The starting design is an antibody Fv that sits across the strands of a DUF2845 domain-containing protein and the loop at its C-terminal end. All structures and binding changes described here are computed, and none is confirmed by measurement.

Target sequence: MRSYVNTYAFRCGDGKRNLASEGQHKYQILKDCGPPVSKEIVGVDESRGVYRIVEEWLYIINERGSKQMYLIKFDDKGIAVKIDWLGKQI

Starting design: VH: EVKLEESGGGLVQPGGSMKLSCVASRFFAIYMYHNWVRQSPEKGLEWVAQILSKEYNYATHYAESVKGRFTISRDDSKSSVYLQMNNLRAEDTGIYYCTGQNATNWGQGTLVTVSA VL: DIVMTQAAPSVPVTPGESVSISCRSSKSLLDSDGDNQLYWFLQRPGQSPQLLIYRGSNRDSGVPDRFSGSGSGTAFTLRISRVEAEDVGVYYCMQGLSYEATFGAGTKLELK

Co-folded model of the target and the binder:
Amino acid sequence: MRSYVNTYAFRCGDGKRNLASEGQHKYQILKDCGPPVSKEIVGVDESRGVYRIVEEWLYIINERGSKQMYLIKFDDKGIAVKIDWLGKQI
Amino acid sequence: EVKLEESGGGLVQPGGSMKLSCVASRFFAIYMYHNWVRQSPEKGLEWVAQILSKEYNYATHYAESVKGRFTISRDDSKSSVYLQMNNLRAEDTGIYYCTGQNATNWGQGTLVTVSA
Amino acid sequence: DIVMTQAAPSVPVTPGESVSISCRSSKSLLDSDGDNQLYWFLQRPGQSPQLLIYRGSNRDSGVPDRFSGSGSGTAFTLRISRVEAEDVGVYYCMQGLSYEATFGAGTKLELK
């Protein structure tokens, strides 16, 4: 049976015990993952239909000795509506 | 999202020089390494050069075909990446793209034509 | 140099059909982390390439689930179920195992 749990997510937090995923509020992500490396308030982006992207957070996550980069895009209600993998830092 | 926008392409004679620019729409692009990739009908998609972030001392790598002629650089205060191209040859003709890590994002490209 | 081979230069398809596009590498693309450093891109006419699949089988955000990547080591497949008109373009595979990324020659998906 295919899982309908968010397919766009990454492990974060102490011991990689937590999951940052689409649909979560930014305060839950902050609690579970800690502060992002960088965050930017951005202009309105409606590329995801009715959502307006107003804020983006960058996370750099050590996974098995490599640094993976993830970008979380938040709508104007603070909901993570898109998570992008931005590649391996090295 | 990280938008990359290239500029500086155009027509140049063989042996000439040209500098391409790539501007990232987001400040966090300074944490990423960047590449130049070119596309021509004859050779398809071809990696050209790479520059790492400040954390990795801005180390650079070049394709053998451009080594010694091309120089990649970056200015993090402007969220920009550059490609200085010297001693251009006809085979350098193509669309030049700026890319992010693992080519996860691409600019729209800038055309470089090397022709007498 | 890691040579990336896409044996089919084009694949004709009727809308609604499923299609597979193959890519082979001259060397294993499995990295020390256990990830296949194989990437798929679509270049639509007049556009730059866009990422579809990263590390062998992971869809980029916003890519429809009718696209799937499979394979490991030296042999990889991109499957497109129920092809739509917007899927027309050239599909490239790329290896990202080294700094010197190399690309396949591309496979053009054409509507019959």

Binder residues are marked HC (heavy chain) or LC (light chain) and numbered sequentially along each chain, not by an antibody scheme. Unmarked residues belong to the target.

In CDR-H1, HC Phe28, HC Tyr31 and HC Met32 cover a hydrophobic patch formed by the target's Val37, Leu58, Met69, Leu71 and Leu86. CDR-H3 and the light chain gather around Trp85. Salt bridges include HC Arg26 to Glu56 and LC Asp31 to Lys88. Each trial makes one swap in the best design so far, and only improvements are carried forward.

Trial 1 changes LC Gln37 to Glu in CDR-L1, which seems to help predicted binding. The glutamine only grazes Lys88, whereas glutamate forms a salt bridge with it. The two side chains are nearly the same size, so the added charge is the likely source of the gain. The swap is kept.

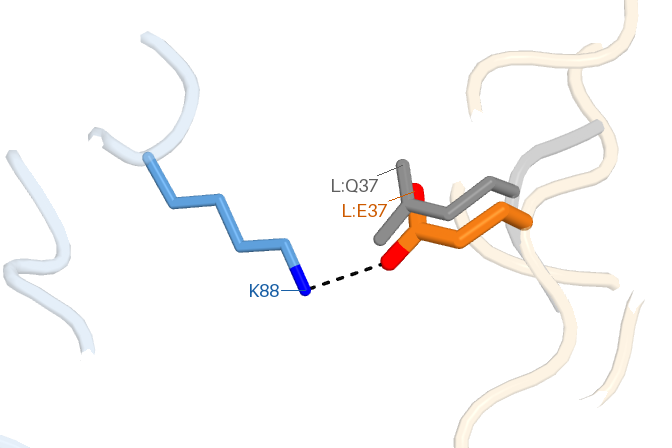
LC Gln37 to Glu beside Lys88, with the old side chain in gray, the new one in orange and the target in blue. These views use one predicted model apiece and draw its polar contacts as dashes; the description keeps to bonds found in a majority of the models.

In trial 2, HC Tyr31 to Leu in CDR-H1 is predicted to weaken binding greatly. Tyrosine rests on Val37 and Leu58 and hydrogen-bonds through its backbone to Gln89. Leucine merely brushes Met69, and nearby HC Phe28 loses its hold on Leu58 and Leu71. Hydrophobicity alone appears insufficient here without the reach of the ring.

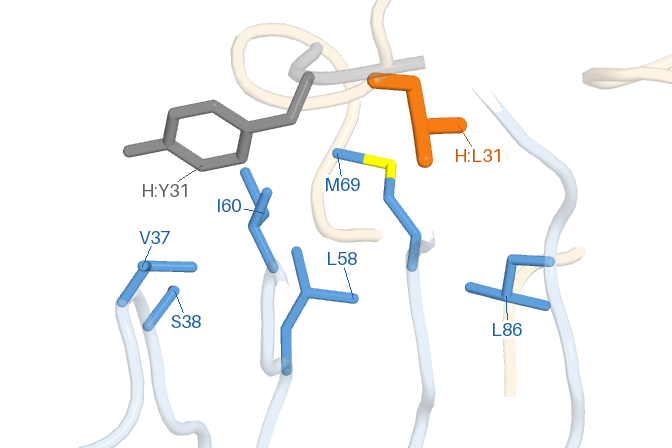
HC Tyr31 to Leu, with target Val37, Leu58, Ile60 and Met69.

Trial 3 takes HC Tyr56 to Gln in CDR-H2, and the variant is modelled to perform on par with the best design so far. Packing against Gln89 gives way to a hydrogen bond with the backbone of Ile90. One contact plausibly compensates for the other, and tyrosine stays.

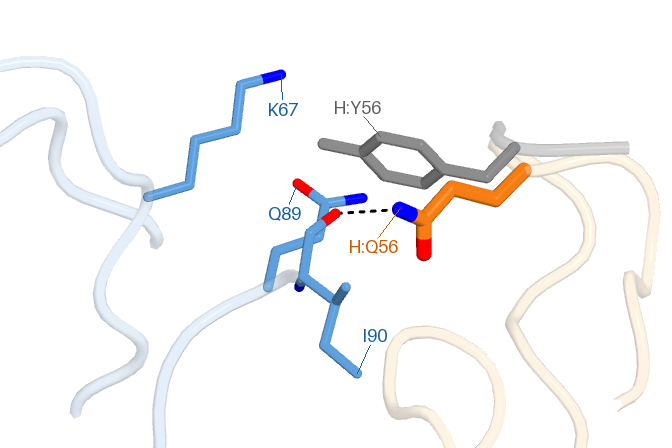
HC Tyr56 to Gln, with target Lys67, Gln89 and Ile90.

With HC Gln101 to Glu in CDR-H3, trial 4, the predicted interaction suffers. Glutamate retains the contacts with Gly87 and Gln89 but loses the packing on Met69 and the hydrogen bond to the Leu86 backbone. A glutamine amide can donate a hydrogen bond to a backbone carbonyl and a carboxylate cannot, which probably accounts for the loss.

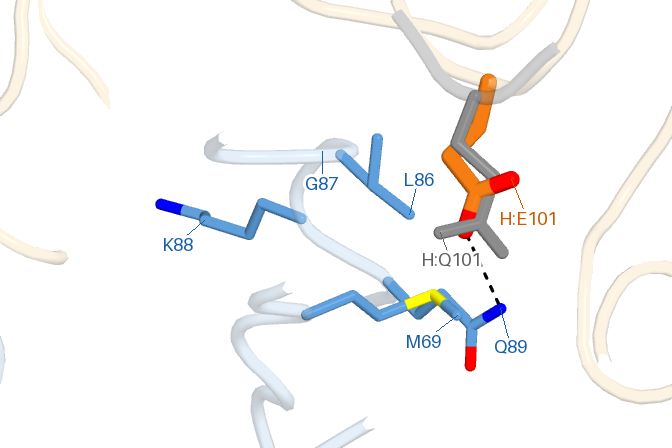
HC Gln101 to Glu, with target Met69, Leu86, Gly87 and Gln89.

Trial 5, the framework swap LC Tyr54 to Ile, seems to do nothing to predicted binding. Both side chains lie against Trp85, suggesting that this contact needs nonpolar surface but not necessarily an aromatic ring.

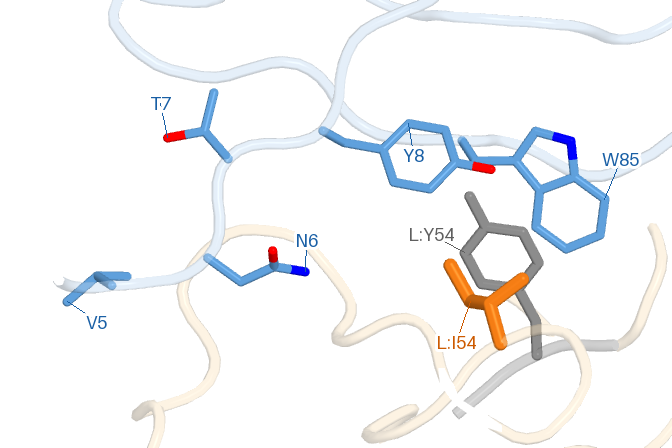
LC Tyr54 to Ile, with target Trp85 and the stretch from Val5 to Tyr8.

In trial 6, LC Asn58 to Phe in CDR-L2 is predicted to leave binding essentially unchanged. Asparagine hardly reaches Val5, while phenylalanine settles against both Val5 and Asn6. The extra contact brings no evident reward, and asparagine stays.

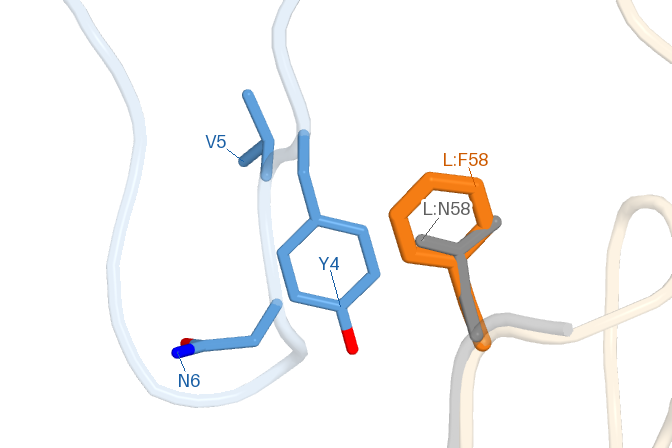
LC Asn58 to Phe, with target Tyr4, Val5 and Asn6.

The HC Gln101 to Arg variant of trial 7 is computed to perform far worse than the best design so far. Glutamine fits among Met69, Gly87 and Gln89 while bonding to the Leu86 backbone. With arginine, no reliable binding arrangement is predicted, so the new contacts are unknown. A longer, positively charged side chain may be hard to accommodate near Lys88, but that is conjecture.

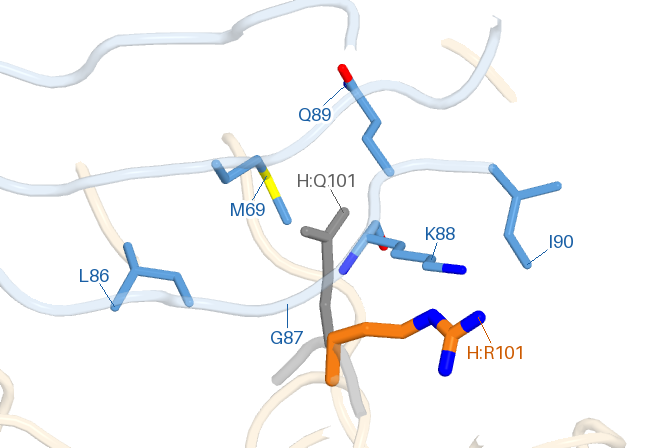
HC Gln101 to Arg, with target Met69 and the stretch from Leu86 to Ile90.

Trial 8 changes LC Ser61 to Lys in CDR-L2, and the modelled interaction suffers badly. Serine nestles against Lys82 and Asp84 and hydrogen-bonds to Glu22 and the Ile83 backbone. Lysine makes a salt bridge with Glu22 and contacts Tyr8, but gives up Ile83 and Asp84 and puts a positive side chain against Lys82. Elsewhere, HC Glu1 loses its salt bridge to Lys73 and HC Phe27 its backbone bond to Glu40, suggesting that the bulkier residue shifts the whole Fv.

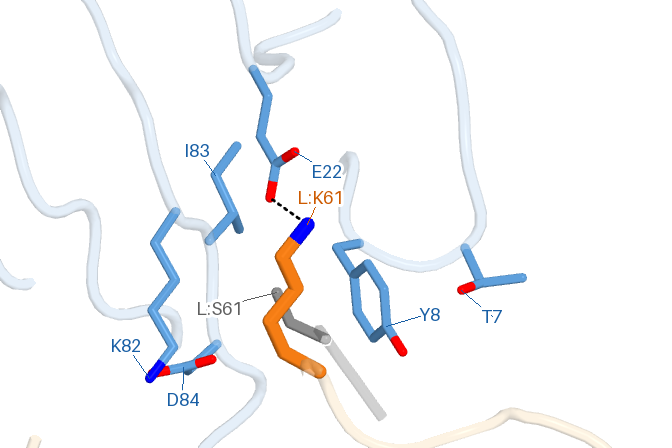
LC Ser61 to Lys, with target Tyr8, Glu22, Lys82, Ile83 and Asp84.

The LC Asp31 to Glu swap in CDR-L1, trial 9, seems to make no difference to predicted binding. Either acid forms the salt bridge with Lys88, whose flexible side chain can presumably adjust to the extra methylene group.

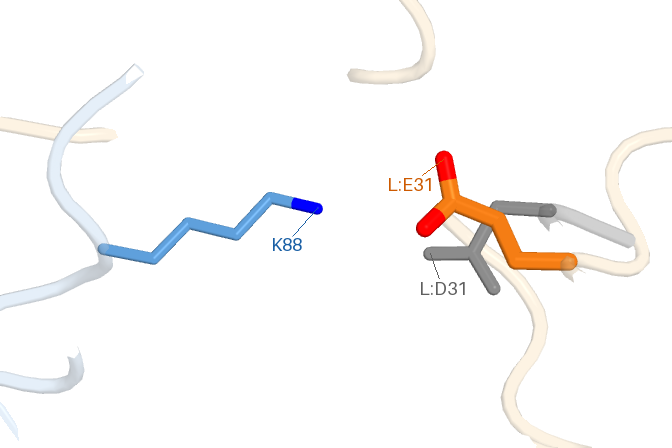
LC Asp31 to Glu, with target Lys88.

In trial 10, HC Asn102 to Gln in CDR-H3 is predicted to strengthen binding. Glutamine preserves the contact with Trp85 and the hydrogen bond to the Lys88 backbone, while its packing moves from Gly87 to Lys88. CDR-H1 also gains contacts with Glu40, Ile60 and Met69. The longer amide may let the heavy chain settle more closely without sacrificing its hydrogen bond. This swap is carried forward with LC Glu37.

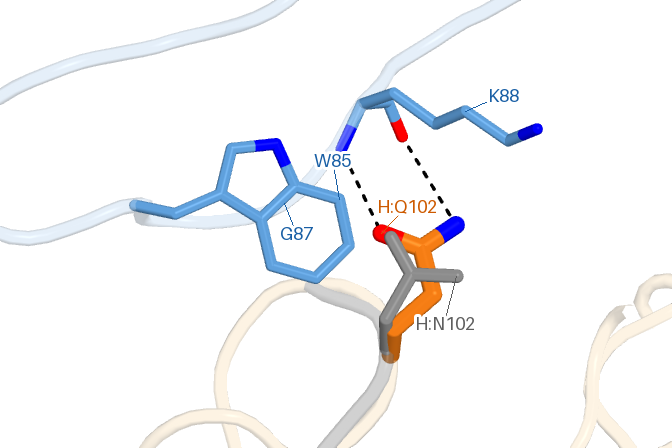
HC Asn102 to Gln, with target Trp85, Gly87 and Lys88.

Trial 11 takes HC Phe27 to Tyr in CDR-H1, and the variant is expected to perform about as well as the best design so far. Packing against Glu40 lapses, but the hydrogen bond to it persists. That bond comes from the binder's backbone, and the added hydroxyl finds no steady target partner, which may explain the indifference.

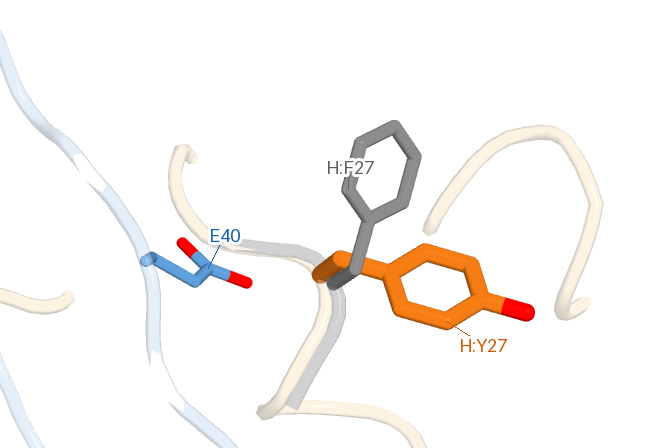
HC Phe27 to Tyr, with target Glu40.

With LC Arg55 to Asn in CDR-L2, trial 12, the predicted interaction is unaffected. Arginine leans on Trp85, whereas the shorter asparagine makes no lasting contact with the target. The arginine apparently contributes little, perhaps because other binder residues already surround the tryptophan.

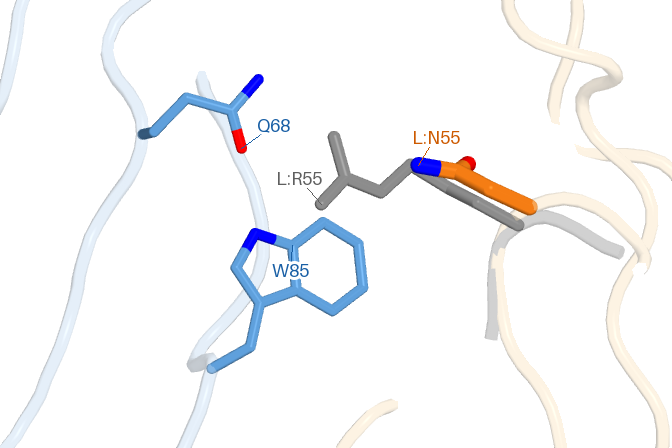
LC Arg55 to Asn, with target Gln68 and Trp85.

Trial 13, LC Asn58 to Gly, seems to hurt predicted binding. Locally, only glancing contacts with Tyr4 and Val5 disappear, too little to explain the result. Heavy-chain contacts with Glu40, Ile60 and Gln89 are also lost, so glycine may loosen CDR-L2 and alter how the Fv sits.

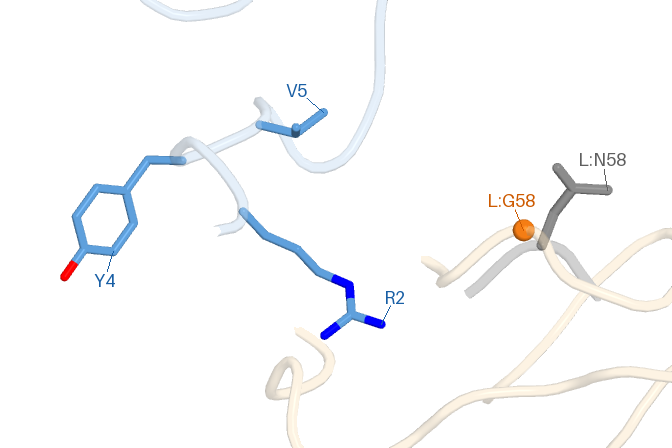
LC Asn58 to Gly, with target Arg2, Tyr4 and Val5.

In trial 14, LC Arg55 to Ile is predicted to leave binding much as it is. Isoleucine takes over the contact with Trp85, and a new salt bridge from LC Asp35 to Lys88 brings no clear gain. Charged, polar and hydrophobic residues all fare alike, which marks the position as tolerant.

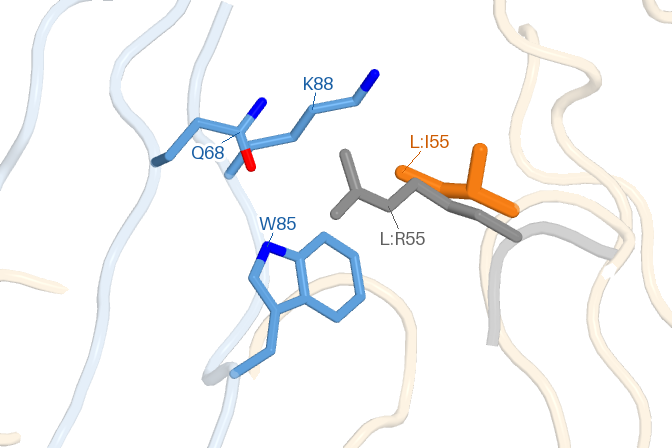
LC Arg55 to Ile, with target Gln68, Trp85 and Lys88.

The CDR-H1 variant HC Arg26 to Lys, trial 15, is modelled to perform worse than the best design so far. Lysine preserves the salt bridge with Glu56 but not arginine's packing against Glu40 and Val42, and neighboring HC Phe27 lets go of Glu40. Arginine's broad guanidinium group may help position the loop in a way that charge alone does not.

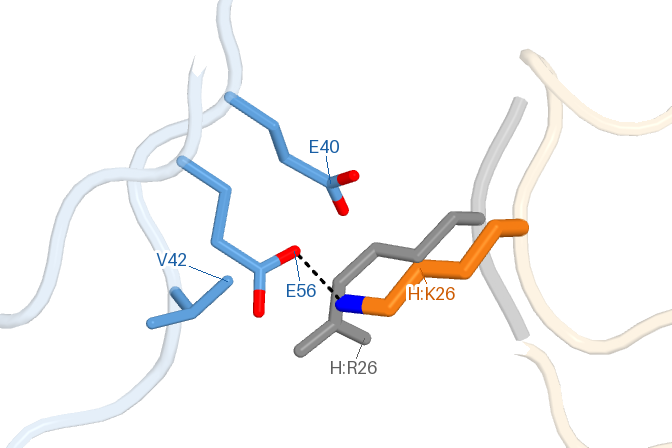
HC Arg26 to Lys, with target Glu40, Val42 and Glu56.

Trial 16 changes LC Asp33 to Gln in CDR-L1, and the computed interaction is largely unaffected. Both residues touch Arg64 and bond to it through their backbone. Glutamine adds a hydrogen bond to that arginine's backbone, but heavy-chain contacts with Lys88 and Gln89 lapse, possibly offsetting the gain.

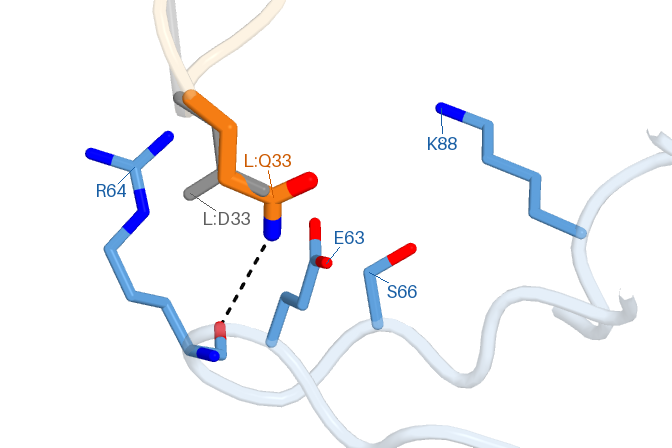
LC Asp33 to Gln, with target Glu63, Arg64, Ser66 and Lys88.

Trial 17, HC Phe28 to Tyr in CDR-H1, seems to help predicted binding. The ring remains on Leu58 and Leu71 and trades Glu40 for Leu86. Next to it, HC Phe27 gains contact with Ser38, Lys39 and Glu56, although HC Arg26 leaves Glu40 and Val42. No hydrogen bond from the new hydroxyl to the target appears, so the benefit probably comes from the loop resettling over the hydrophobic patch. The swap is kept.

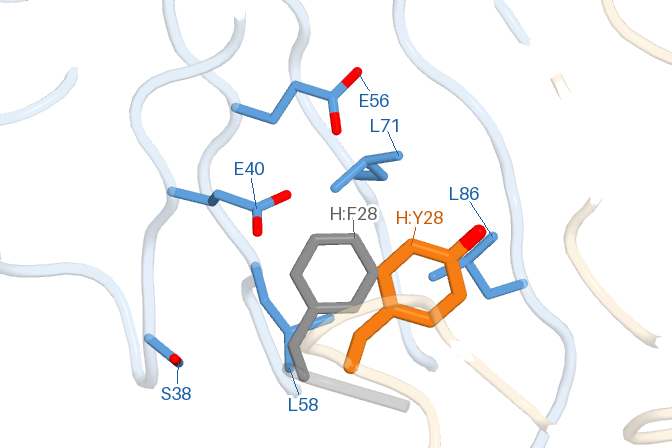
HC Phe28 to Tyr, with target Glu40, Leu58, Leu71 and Leu86.

In trial 18, HC Tyr31 to Ser is predicted to weaken binding. Serine retains the backbone hydrogen bond to Gln89 but loses all the ring's packing, which now spans Val37, Ser38, Leu58, Ile60 and Met69. As with leucine, a smaller side chain appears unable to cover this surface.

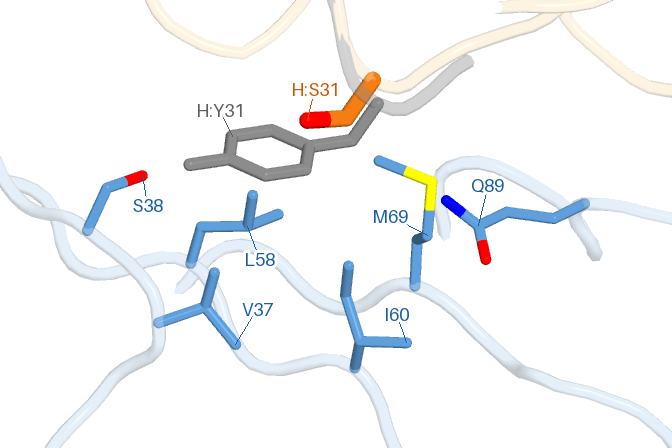
HC Tyr31 to Ser, with target Val37, Ser38, Leu58, Ile60, Met69 and Gln89.

The best design overall combines LC Gln37 to Glu, HC Asn102 to Gln and HC Phe28 to Tyr. It is predicted to bind far better than the starting design, and its interface is modelled with confidence.

Final design: VH: EVKLEESGGGLVQPGGSMKLSCVASRFYAIYMYHNWVRQSPEKGLEWVAQILSKEYNYATHYAESVKGRFTISRDDSKSSVYLQMNNLRAEDTGIYYCTGQQATNWGQGTLVTVSA VL: DIVMTQAAPSVPVTPGESVSISCRSSKSLLDSDGDNELYWFLQRPGQSPQLLIYRGSNRDSGVPDRFSGSGSGTAFTLRISRVEAEDVGVYYCMQGLSYEATFGAGTKLELK

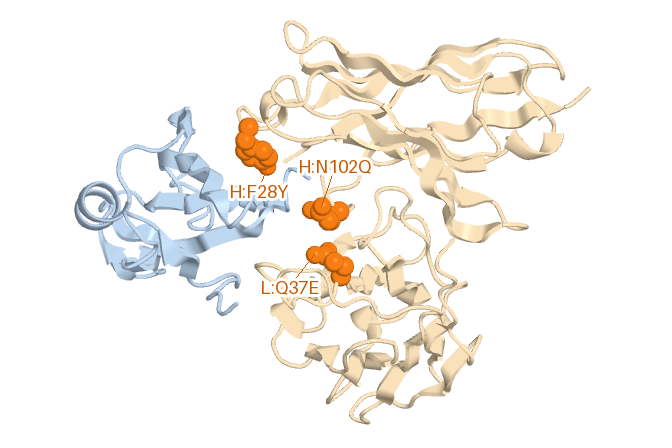
The final complex, with the target in pale blue, the binder in pale orange and the side chains that differ from the start as orange spheres.

Against this target, the predictions favor large aromatic side chains on the hydrophobic patch around Leu58, supplied by HC Tyr28 and HC Tyr31 with HC Phe27 alongside. Along the backbone from Leu86 to Lys88, they favor neutral amides able to donate hydrogen bonds, namely HC Gln101 and HC Gln102. Lys88 is best met by acids at LC 31 and LC 37, and Glu56 by arginine at HC 26. Beside Trp85, LC 54 and LC 55 allow more freedom, as does HC 56 near the target's C-terminus.

The predictions argue against shrinking HC Tyr31, placing either charge at HC 101, putting glycine at LC 58, or substituting lysine for HC Arg26 or the small, polar LC Ser61. The swaps they reward are modest ones that preserve a residue's general shape while adding a complementary charge or a little reach.